# Mutations in a minibinder against a ChrB C-terminal domain-containing protein

The target was a ChrB C-terminal domain-containing protein from Pseudomonadota.

Target sequence: MLSPGEPQAVDGAIALLDRASYQARTWATRRHLWVDRAASAWLIKRFIDPQASFLWLDSPADCPADALGFDFDLATFTHIGDRVMFEVLRASFGVGNDKGLMGLGAMVHALDVGGSFVPEAAGFEAMLGGVRQRVADDDHLMREIGAVLDSLYLHFSGESQPARGKNKEIT

Starting binder sequence: QLSPSDVESILEDAEDRVRRSRYFFRRRGLSDAALRAFIARLVRFVARILANNDSPEVRARLRRLRQ

Structure prediction before any mutation:
């Protein structure tokens, strides 16, 4: 059994949530973001709640009652089964069919818990490590890594597109 | 140099990731060699983050992750 107070993976179906109920909210997770929590914050801001505010907590106990916690024990959003937080949020808010988010999810999973090879993963991890050494806090981290994740999102969205040639792009 | 609470948070995150990785590898029947390689990479990466906070305690926590 897991120790009390620690995040745990649980088996179960992920309930689909309505994004309209999660707008302009405060979202909170432990400070010193790494791959999964940084990608999760990016997903929240870009696809779930574009007006999100973030709290980077010193401790899970500091999470305000009116904030949406993620990736800690008793948070609003926790790990389910063998999925990382990014994958849980993607499924919960119905964005799992997005090709770019599928690619990012595979990269995040490989970096967070391993078990697969994603060519982009080592590069992203190196960049995140470098940014972490240069920035003062997670807000600055997210500004820099957010741009990298935006770029990787576009990269994964077009990964299977034909090489330049006869195929037509529609708008 | 990171504060003591920052170092603790980073180590706790690493410990959680190793625990979840062991669960994932076991559930999926993935090889022990691949798991050890992943944990070794994770430990090396965390050690780089904590390079300016190197201490006997940090080293001990990182060693336990590989066990």
């Amino acid at each position: 059994m897991l120790s009390p107070g620690e995040p745990q993976a649980v088996d179960g179906a992920i309930a689909l949530l309505d994004r309209a109920s999660y707008q302009a909210r405060t979202w909170a997770t432990r400070r010193h973001l790494w791959v999964d929590r940084a990608a999760s914050a990016w997903l929240i801001k870009r696809f779930i709640d574009p007006q999100a505010s973030f709290l980077w907590l010193d401790s899970p106990a500091d999470c305000p009652a009116d904030a949406l916690g993620f990736d800690f024990d008793l948070a609003t959003f926790t790990h389910i089964g063998d999925r990382v937080m990014f994958e849980v949020l993607r499924a919960s808010f119905g964005v799992g069919n997005d090709k770019g988010l599928m690619g990012l999810g595979a990269m995040v999973h490989a970096l967070d818990v391993g078990g697969s090879f994603v060519p982009e993963a080592a590069g992203f991890e190196a960049m995140l490590g470098g940014v972490r050494q240069r920035v003062a806090d997670d807000d600055h981290l997210m500004r820099e890594i957010g741009a990298v994740l935006d770029s990787l999102y576009l990269h994964f969205s077009g990964e299977s597109q034909p090489a330049r040639g006869k195929n037509k792009e529609i708008t | 140099q990171l504060s003591p609470s920052d170092v603790e948070s980073i180590l706790e995150d690493a410990e959680d990731r190793v625990r979840r990785s062991r669960y994932f590898f076991r559930r999926r029947g993935l090889s022990d060699a691949a798991l050890r390689a992943f944990i070794a990479r994770l430990v090396r990466f965390v050690a780089r983050i904590l390079a300016n906070n190197d201490s006997p305690e940090v080293r001990a926590r990182l060693r336990r992750l590989r066990q």

All structures and binding effects described here were predicted by computer, and none was measured experimentally.

Design 1. Methionine in place of Arg28, in the binder's first helix, was predicted to impair binding greatly. Arginine had formed a salt bridge with target Asp82, whereas neutral methionine found no lasting partner, suggesting that positive charge mattered here. The starting sequence remained the baseline.

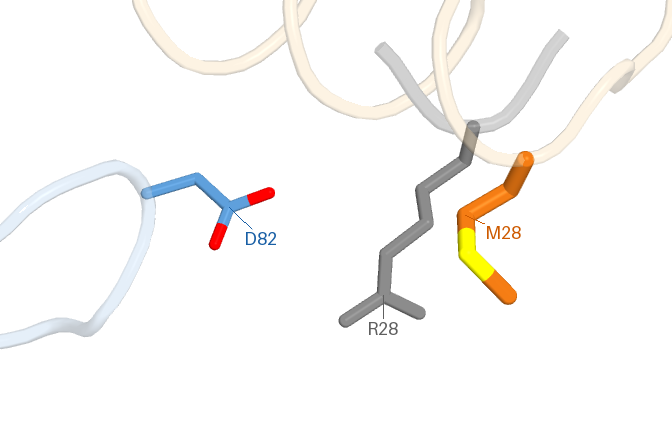
Methionine in place of Arg28 near target Asp82, with the old side chain gray, the new one orange and target residues blue. In every panel, a dashed line is a polar contact in that particular model; some don't hold up in repeat predictions, and the text doesn't count them.

Design 2. Alanine in place of Ser5, tyrosine in place of Phe24 and glutamine in place of Phe45 were together predicted to improve binding. Alanine gave up a hydrogen bond to target Arg31, tyrosine stayed against target Asp82 and His109, and glutamine, in the second helix, still rested on target Trp34. These contacts did not explain the gain. All three mutations entered the baseline.

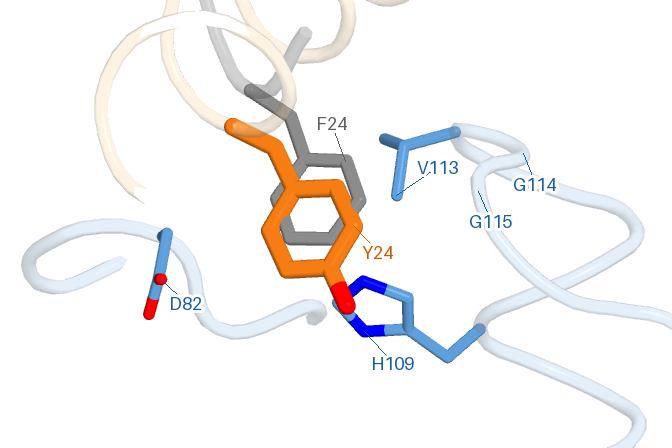
Tyrosine in place of Phe24, with target Asp82, His109 and Val113.

Design 3. With lysine in place of Arg27, in the first helix, binding was predicted to improve. Lysine still touched target Asp82 but lacked arginine's salt bridges to it and to target Asp11. The benefit may have arisen farther along the helix, where binder Ala5 now met target Asp58 and binder Ser9 hydrogen-bonded to the backbone of target Arg31. The lysine was carried forward.

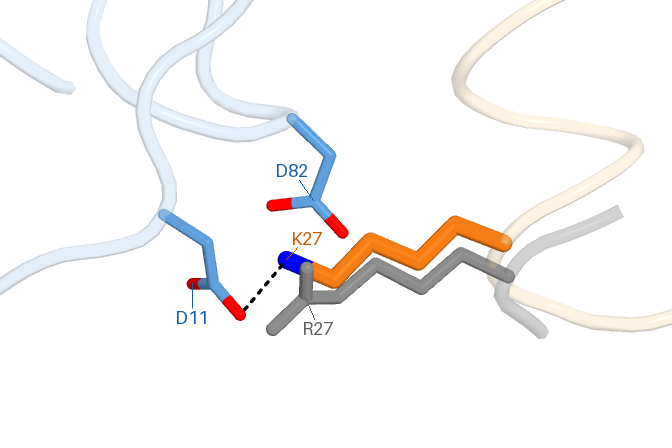
Lysine in place of Arg27, with target Asp11 and Asp82.

Design 4. Asparagine in place of Asp6, early in the first helix, was predicted to impair binding severely. Contact with target His32 survived, but the salt bridge to target Arg31 became a hydrogen bond. Since the side chains are similar in size, the missing charge was the likely cause. The baseline stood.

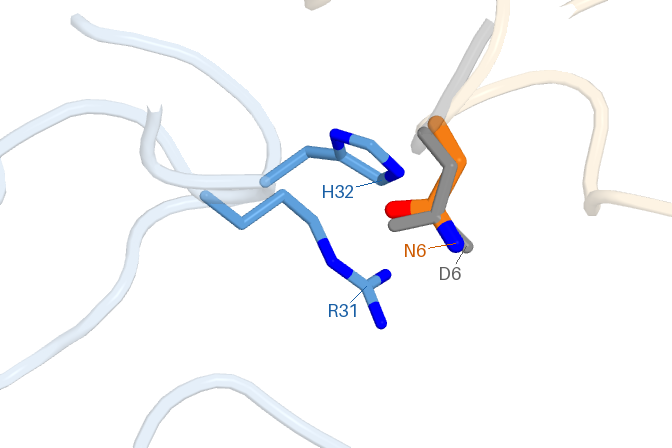
Asparagine in place of Asp6, with target Arg31 and His32.

Design 5. This design put asparagine in place of Ser3, asparagine in place of Asp6 and methionine in place of Arg41. It was predicted to impair binding greatly and was dropped. Position 3 lost only a glancing contact, but salt bridges disappeared between position 6 and target Arg31, and between position 41, in the second helix, and target Glu125. Given design 4, the Asp6 mutation alone could have accounted for a large loss.

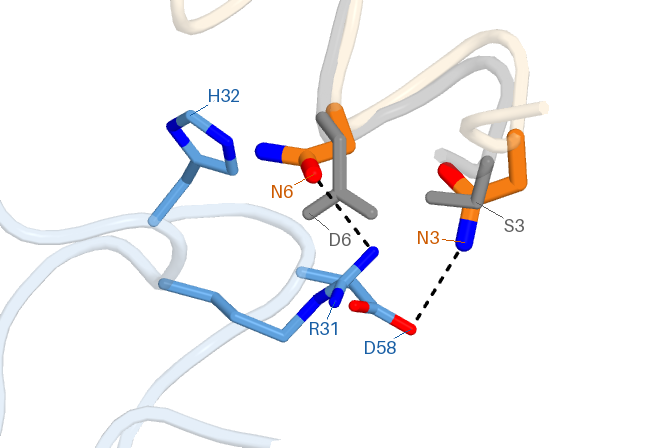
Asparagines in place of Asp6 and Ser3 near target Arg31, His32 and Asp58, with the old binder overlaid on the new pose.

Design 6. Arginine in place of Lys27, methionine in place of Arg28 and glutamate in place of Asp32 were predicted to impair binding sharply. The restored arginine paired with target Asp82 while position 28 lost that pairing, and position 32 had no stable contact before or after. The contacts gained by binder Ala5 and Ser9 also vanished. Both first-helix changes had been unfavorable in earlier single comparisons, and the baseline was retained.

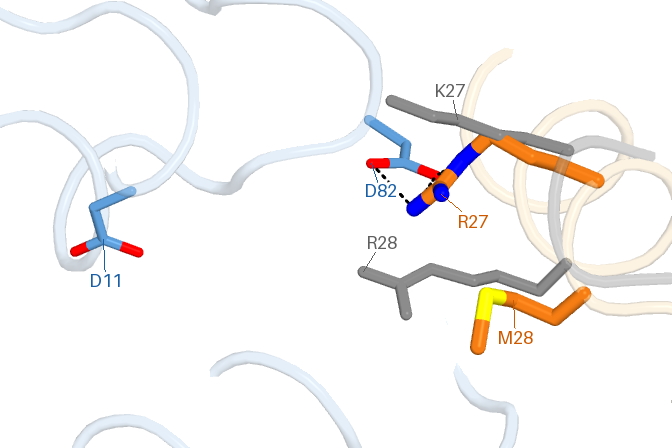
Arginine in place of Lys27 and methionine in place of Arg28, with target Asp11 and Asp82.

Design 7. Pairing glutamate in place of Asp13 with tyrosine in place of Arg20, midway along the first helix, was predicted to impair binding greatly. Glutamate kept the salt bridge to target Arg37 but not to target Arg30. Tyrosine lay against target Pro7 and His79 but could not replace arginine's salt bridge to target Asp112. Poorer charge pairing was a plausible cause, and neither mutation was kept.

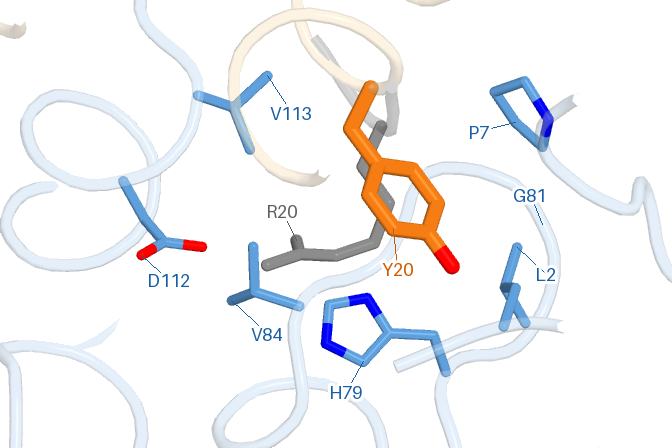
Tyrosine in place of Arg20, with target Pro7, His79, Asp112 and Val113.

Design 8. Glutamine in place of Ser21 and glutamate in place of Arg28 were predicted to impair binding severely. No reliable bound arrangement emerged, so new contacts could not be read. Glutamine may have crowded the spot where serine hydrogen-bonded to the backbone of target Val113, and glutamate may have repelled target Asp82. The baseline held.

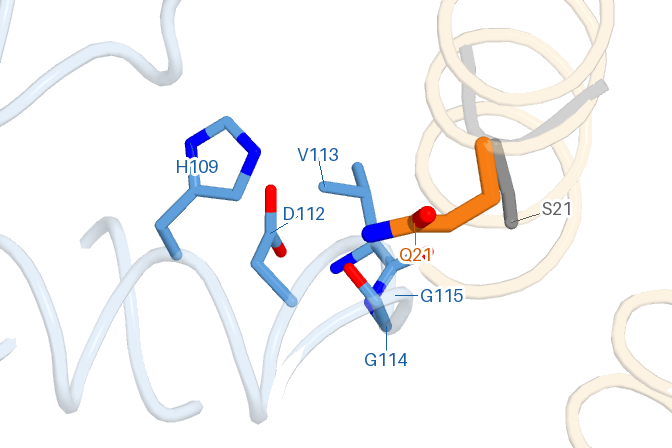
Glutamine in place of Ser21, overlaid on the earlier design's pose, near target Asp112, Val113 and Gly114.

Design 9. The mutations were glutamate in place of Asp16 and glutamine in place of Arg41, a combination predicted to impair binding greatly. Position 16 no longer sat near the like charge of target Asp71, but glutamine only grazed target Glu125, arginine's former salt-bridge partner. Binder Ala5, Ser9 and Ile10 also lost contacts. These losses apparently outweighed any relief from repulsion, and the design was set aside.

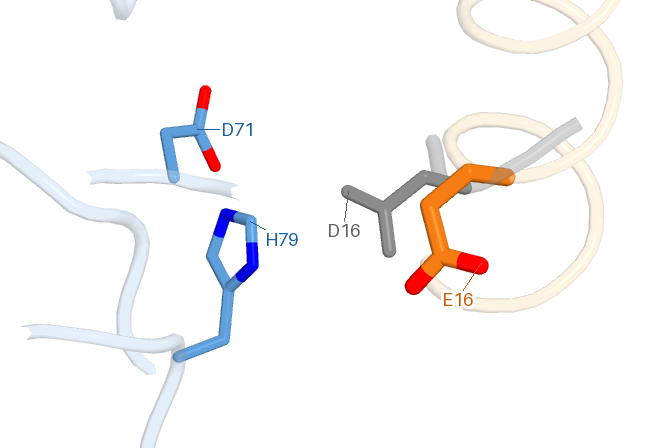
Glutamate in place of Asp16, with target Asp71 and His79.

Design 10. Serine in place of Leu30 and lysine in place of Gln45 were predicted to impair binding strongly. In the loop after the first helix, the small serine lost leucine's contact with target Gly115. Lysine turned a hydrogen bond with target Glu125 into a salt bridge but left target Trp34. The added charge seemingly could not offset the lost packing, and the baseline stayed.

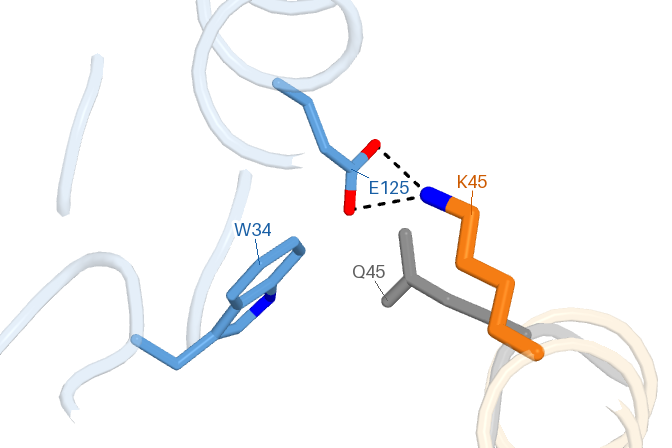
Lysine in place of Gln45, with target Trp34 and Glu125.

Design 11. Threonine in place of Ser3, glycine in place of Asp16 and asparagine in place of Phe38 were predicted to impair binding. Threonine, like serine, only brushed target Arg31. In the second helix, asparagine exchanged the ring's packing against target Leu111, Val113 and Gly114 for a hydrogen bond to the Val113 backbone. Glycine may have loosened the first helix, and binder Arg28 lost its salt bridge, so no single cause stood out. None was retained.

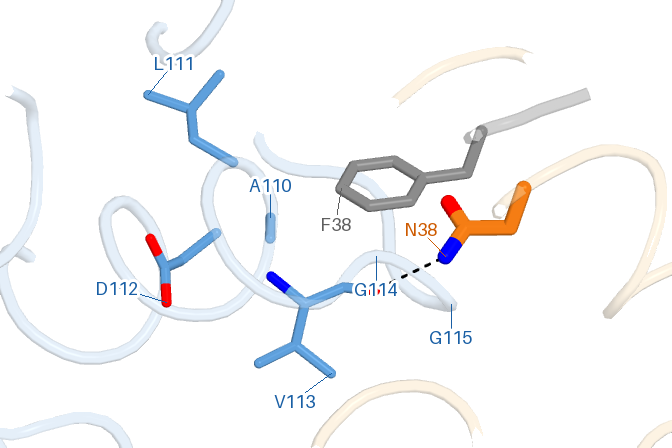
Asparagine in place of Phe38, with target Leu111, Val113 and Gly114.

Design 12. Combining asparagine in place of Asp13 with phenylalanine in place of Tyr24 was predicted to impair binding greatly. Phenylalanine still lay against target Asp82 and His109, though not Val113, while asparagine lost the salt bridges to target Arg30 and Arg37. The missing charge seemed the likelier cause, but was not tested alone. The baseline was unchanged.

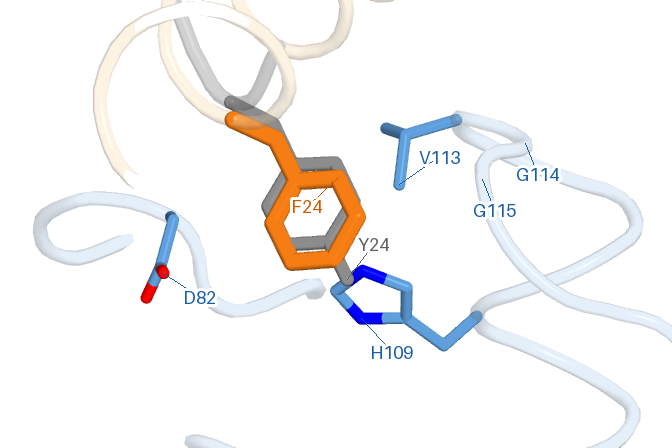
Phenylalanine in place of Tyr24, with target Asp82, His109 and Val113.

Design 13. Histidine in place of Asp13, tryptophan in place of Phe25 and valine in place of Arg41 were predicted to impair binding severely. Tryptophan preserved the packing against target Gly114 and Gly115 and added a hydrogen bond to the target Val113 backbone. Histidine touched target Trp34 and hydrogen-bonded to target Arg37, but the salt bridges from binder positions 13 and 41 were gone, which probably dominated. The design was discarded.

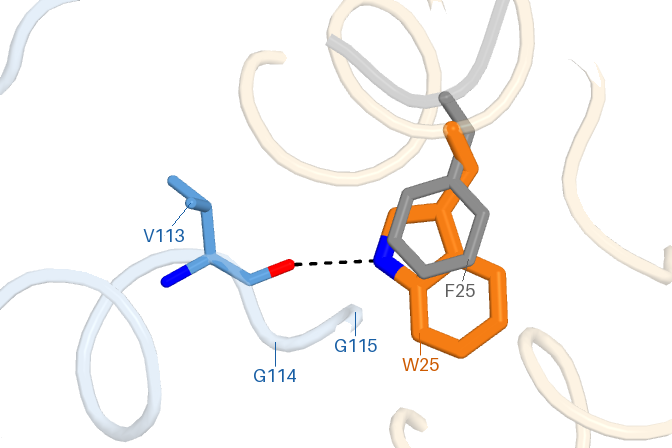
Tryptophan in place of Phe25, with target Val113, Gly114 and Gly115.

Design 14. On its own, asparagine in place of Ser21 was predicted to impair binding greatly. Serine's hydrogen bond to the backbone of target Val113 gave way to faint contact with target Asp112 and Val113, and the binder shifted. This suggested that even a modestly larger side chain did not fit. The baseline kept serine.

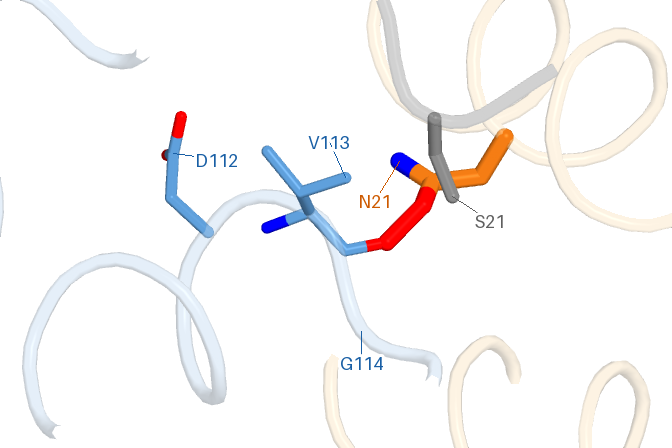
Asparagine in place of Ser21, with target Asp112, Val113 and Gly114.

Design 15. Asparagine in place of Ser9 and isoleucine in place of Tyr23, both in the first helix, were predicted to improve binding. Asparagine kept the hydrogen bond to the backbone of target Arg31, and its longer amide also bonded to the backbone of target Leu57 and Asp58. Isoleucine stayed against target Gly81 and Asp82 but left target Ala9. Binder Asp16 traded its proximity to target Asp71 for a salt bridge with target Arg30, while binder Arg28 lost its bridge to target Asp82. The richer polar network may explain the gain, though neither mutation was isolated. Both joined the baseline.

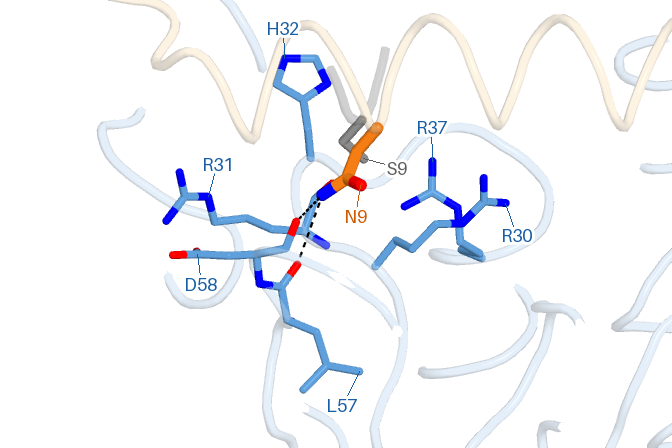
Asparagine in place of Ser9, with target Arg30, Arg31, Leu57 and Asp58.

Design 16. Leucine in place of Arg17, glycine in place of Ser21 and leucine in place of Tyr24 were predicted to impair binding severely. The binder could not be placed with confidence. The original side chains had gripped the target between His109 and Gly115, with arginine forming a salt bridge to target Asp112, so replacing them together probably removed a central anchor. The baseline stood.

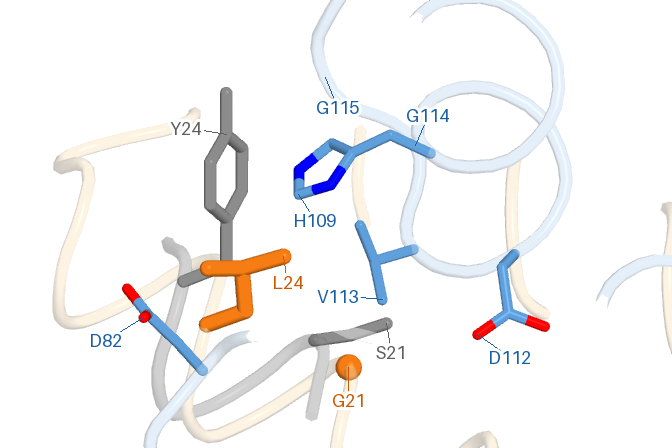
Leucine in place of Tyr24 and glycine in place of Ser21, with target Asp82, His109, Asp112 and Val113.

Design 17. With threonine in place of Asp16 and lysine in place of Tyr24, binding was predicted to stay about the same. Threonine lost the salt bridge to target Arg30. Lysine covered the same target residues as tyrosine and added hydrogen bonds to target His109 and the target Gly114 backbone. The effects may have cancelled, or both may have been small. Neither mutation was adopted.

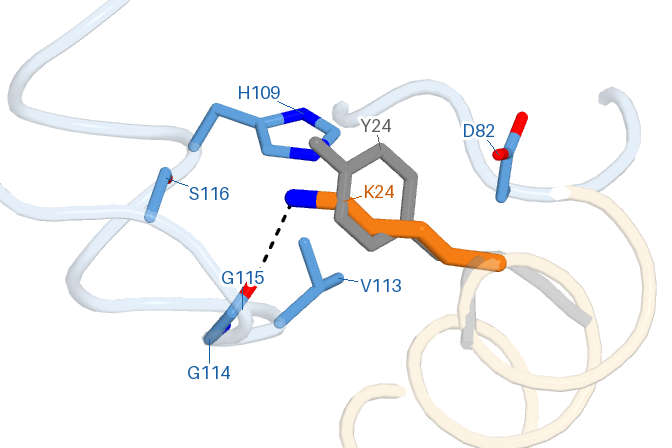
Lysine in place of Tyr24, with target Asp82, His109 and Gly114.

Design 18. Glutamine in place of Phe38 was predicted to leave binding essentially unchanged. Glutamine lost contact with target Asp112 but still lay against target Val113 and Gly114, adding a hydrogen bond to the Val113 backbone. An aromatic ring therefore seemed dispensable here, although the baseline kept phenylalanine.

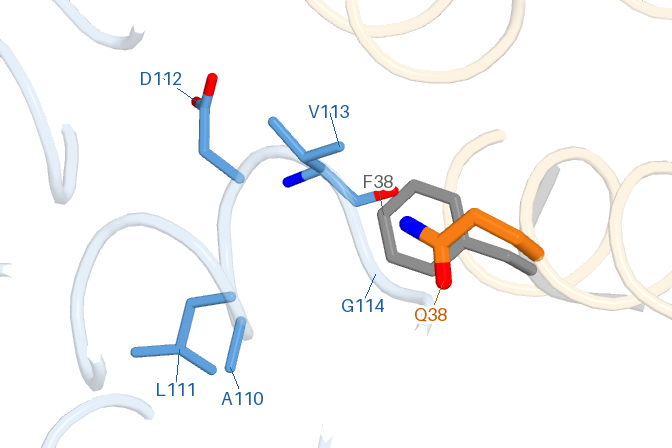
Glutamine in place of Phe38, with target Asp112, Val113 and Gly114.

The best overall was design 15, which was predicted to bind far better than the starting binder. Its accumulated mutations gave it Ala5, Asn9, Ile23, Tyr24, Lys27 and Gln45.

Final binder sequence: QLSPADVENILEDAEDRVRRSRIYFRKRGLSDAALRAFIARLVRQVARILANNDSPEVRARLRRLRQ

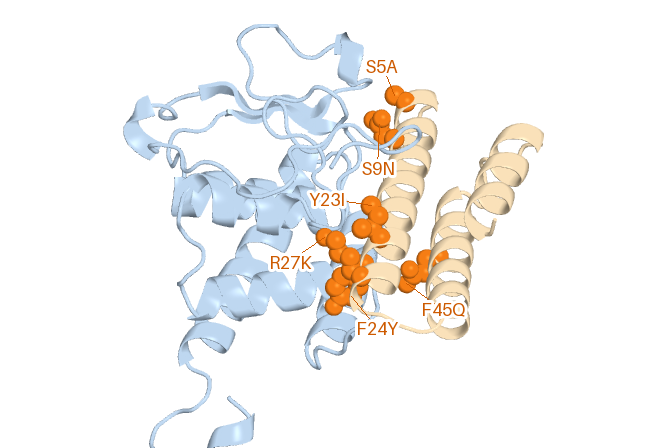
The final complex, with the target pale blue, the binder pale orange and side chains that differ from the start as orange spheres.

Against this target, the predictions favored a first helix running from acidic to basic. Binder Asp6, Glu12, Asp13 and Asp16 faced the patch of target Arg30, Arg31 and Arg37, with the clearest need for negative charge at position 6. Nearby, an amide at binder position 9 reached the target backbone. Binder Arg17 and Arg20 paired with target Asp112, and a small hydrogen-bonding serine was favored at position 21, beside target Val113. Positive charge suited target Asp82, supplied earlier by binder Arg28 and finally by Lys27. Binder Ile23 covered target Gly81 and Asp82, while binder Tyr24, Phe25, Leu30 and Phe38 surrounded target Val113 to Gly115, with long polar side chains apparently tolerated at positions 24 and 38. From the second helix, Arg41 and Gln45 engaged target Glu125.

The predictions argued most directly against neutralizing binder Asp6, enlarging Ser21 and, in the starting sequence, removing the charge of Arg28. Replacing binder Asp13, Arg17, Arg20, Leu30 or Arg41 was also disfavored, though these were only changed alongside other mutations.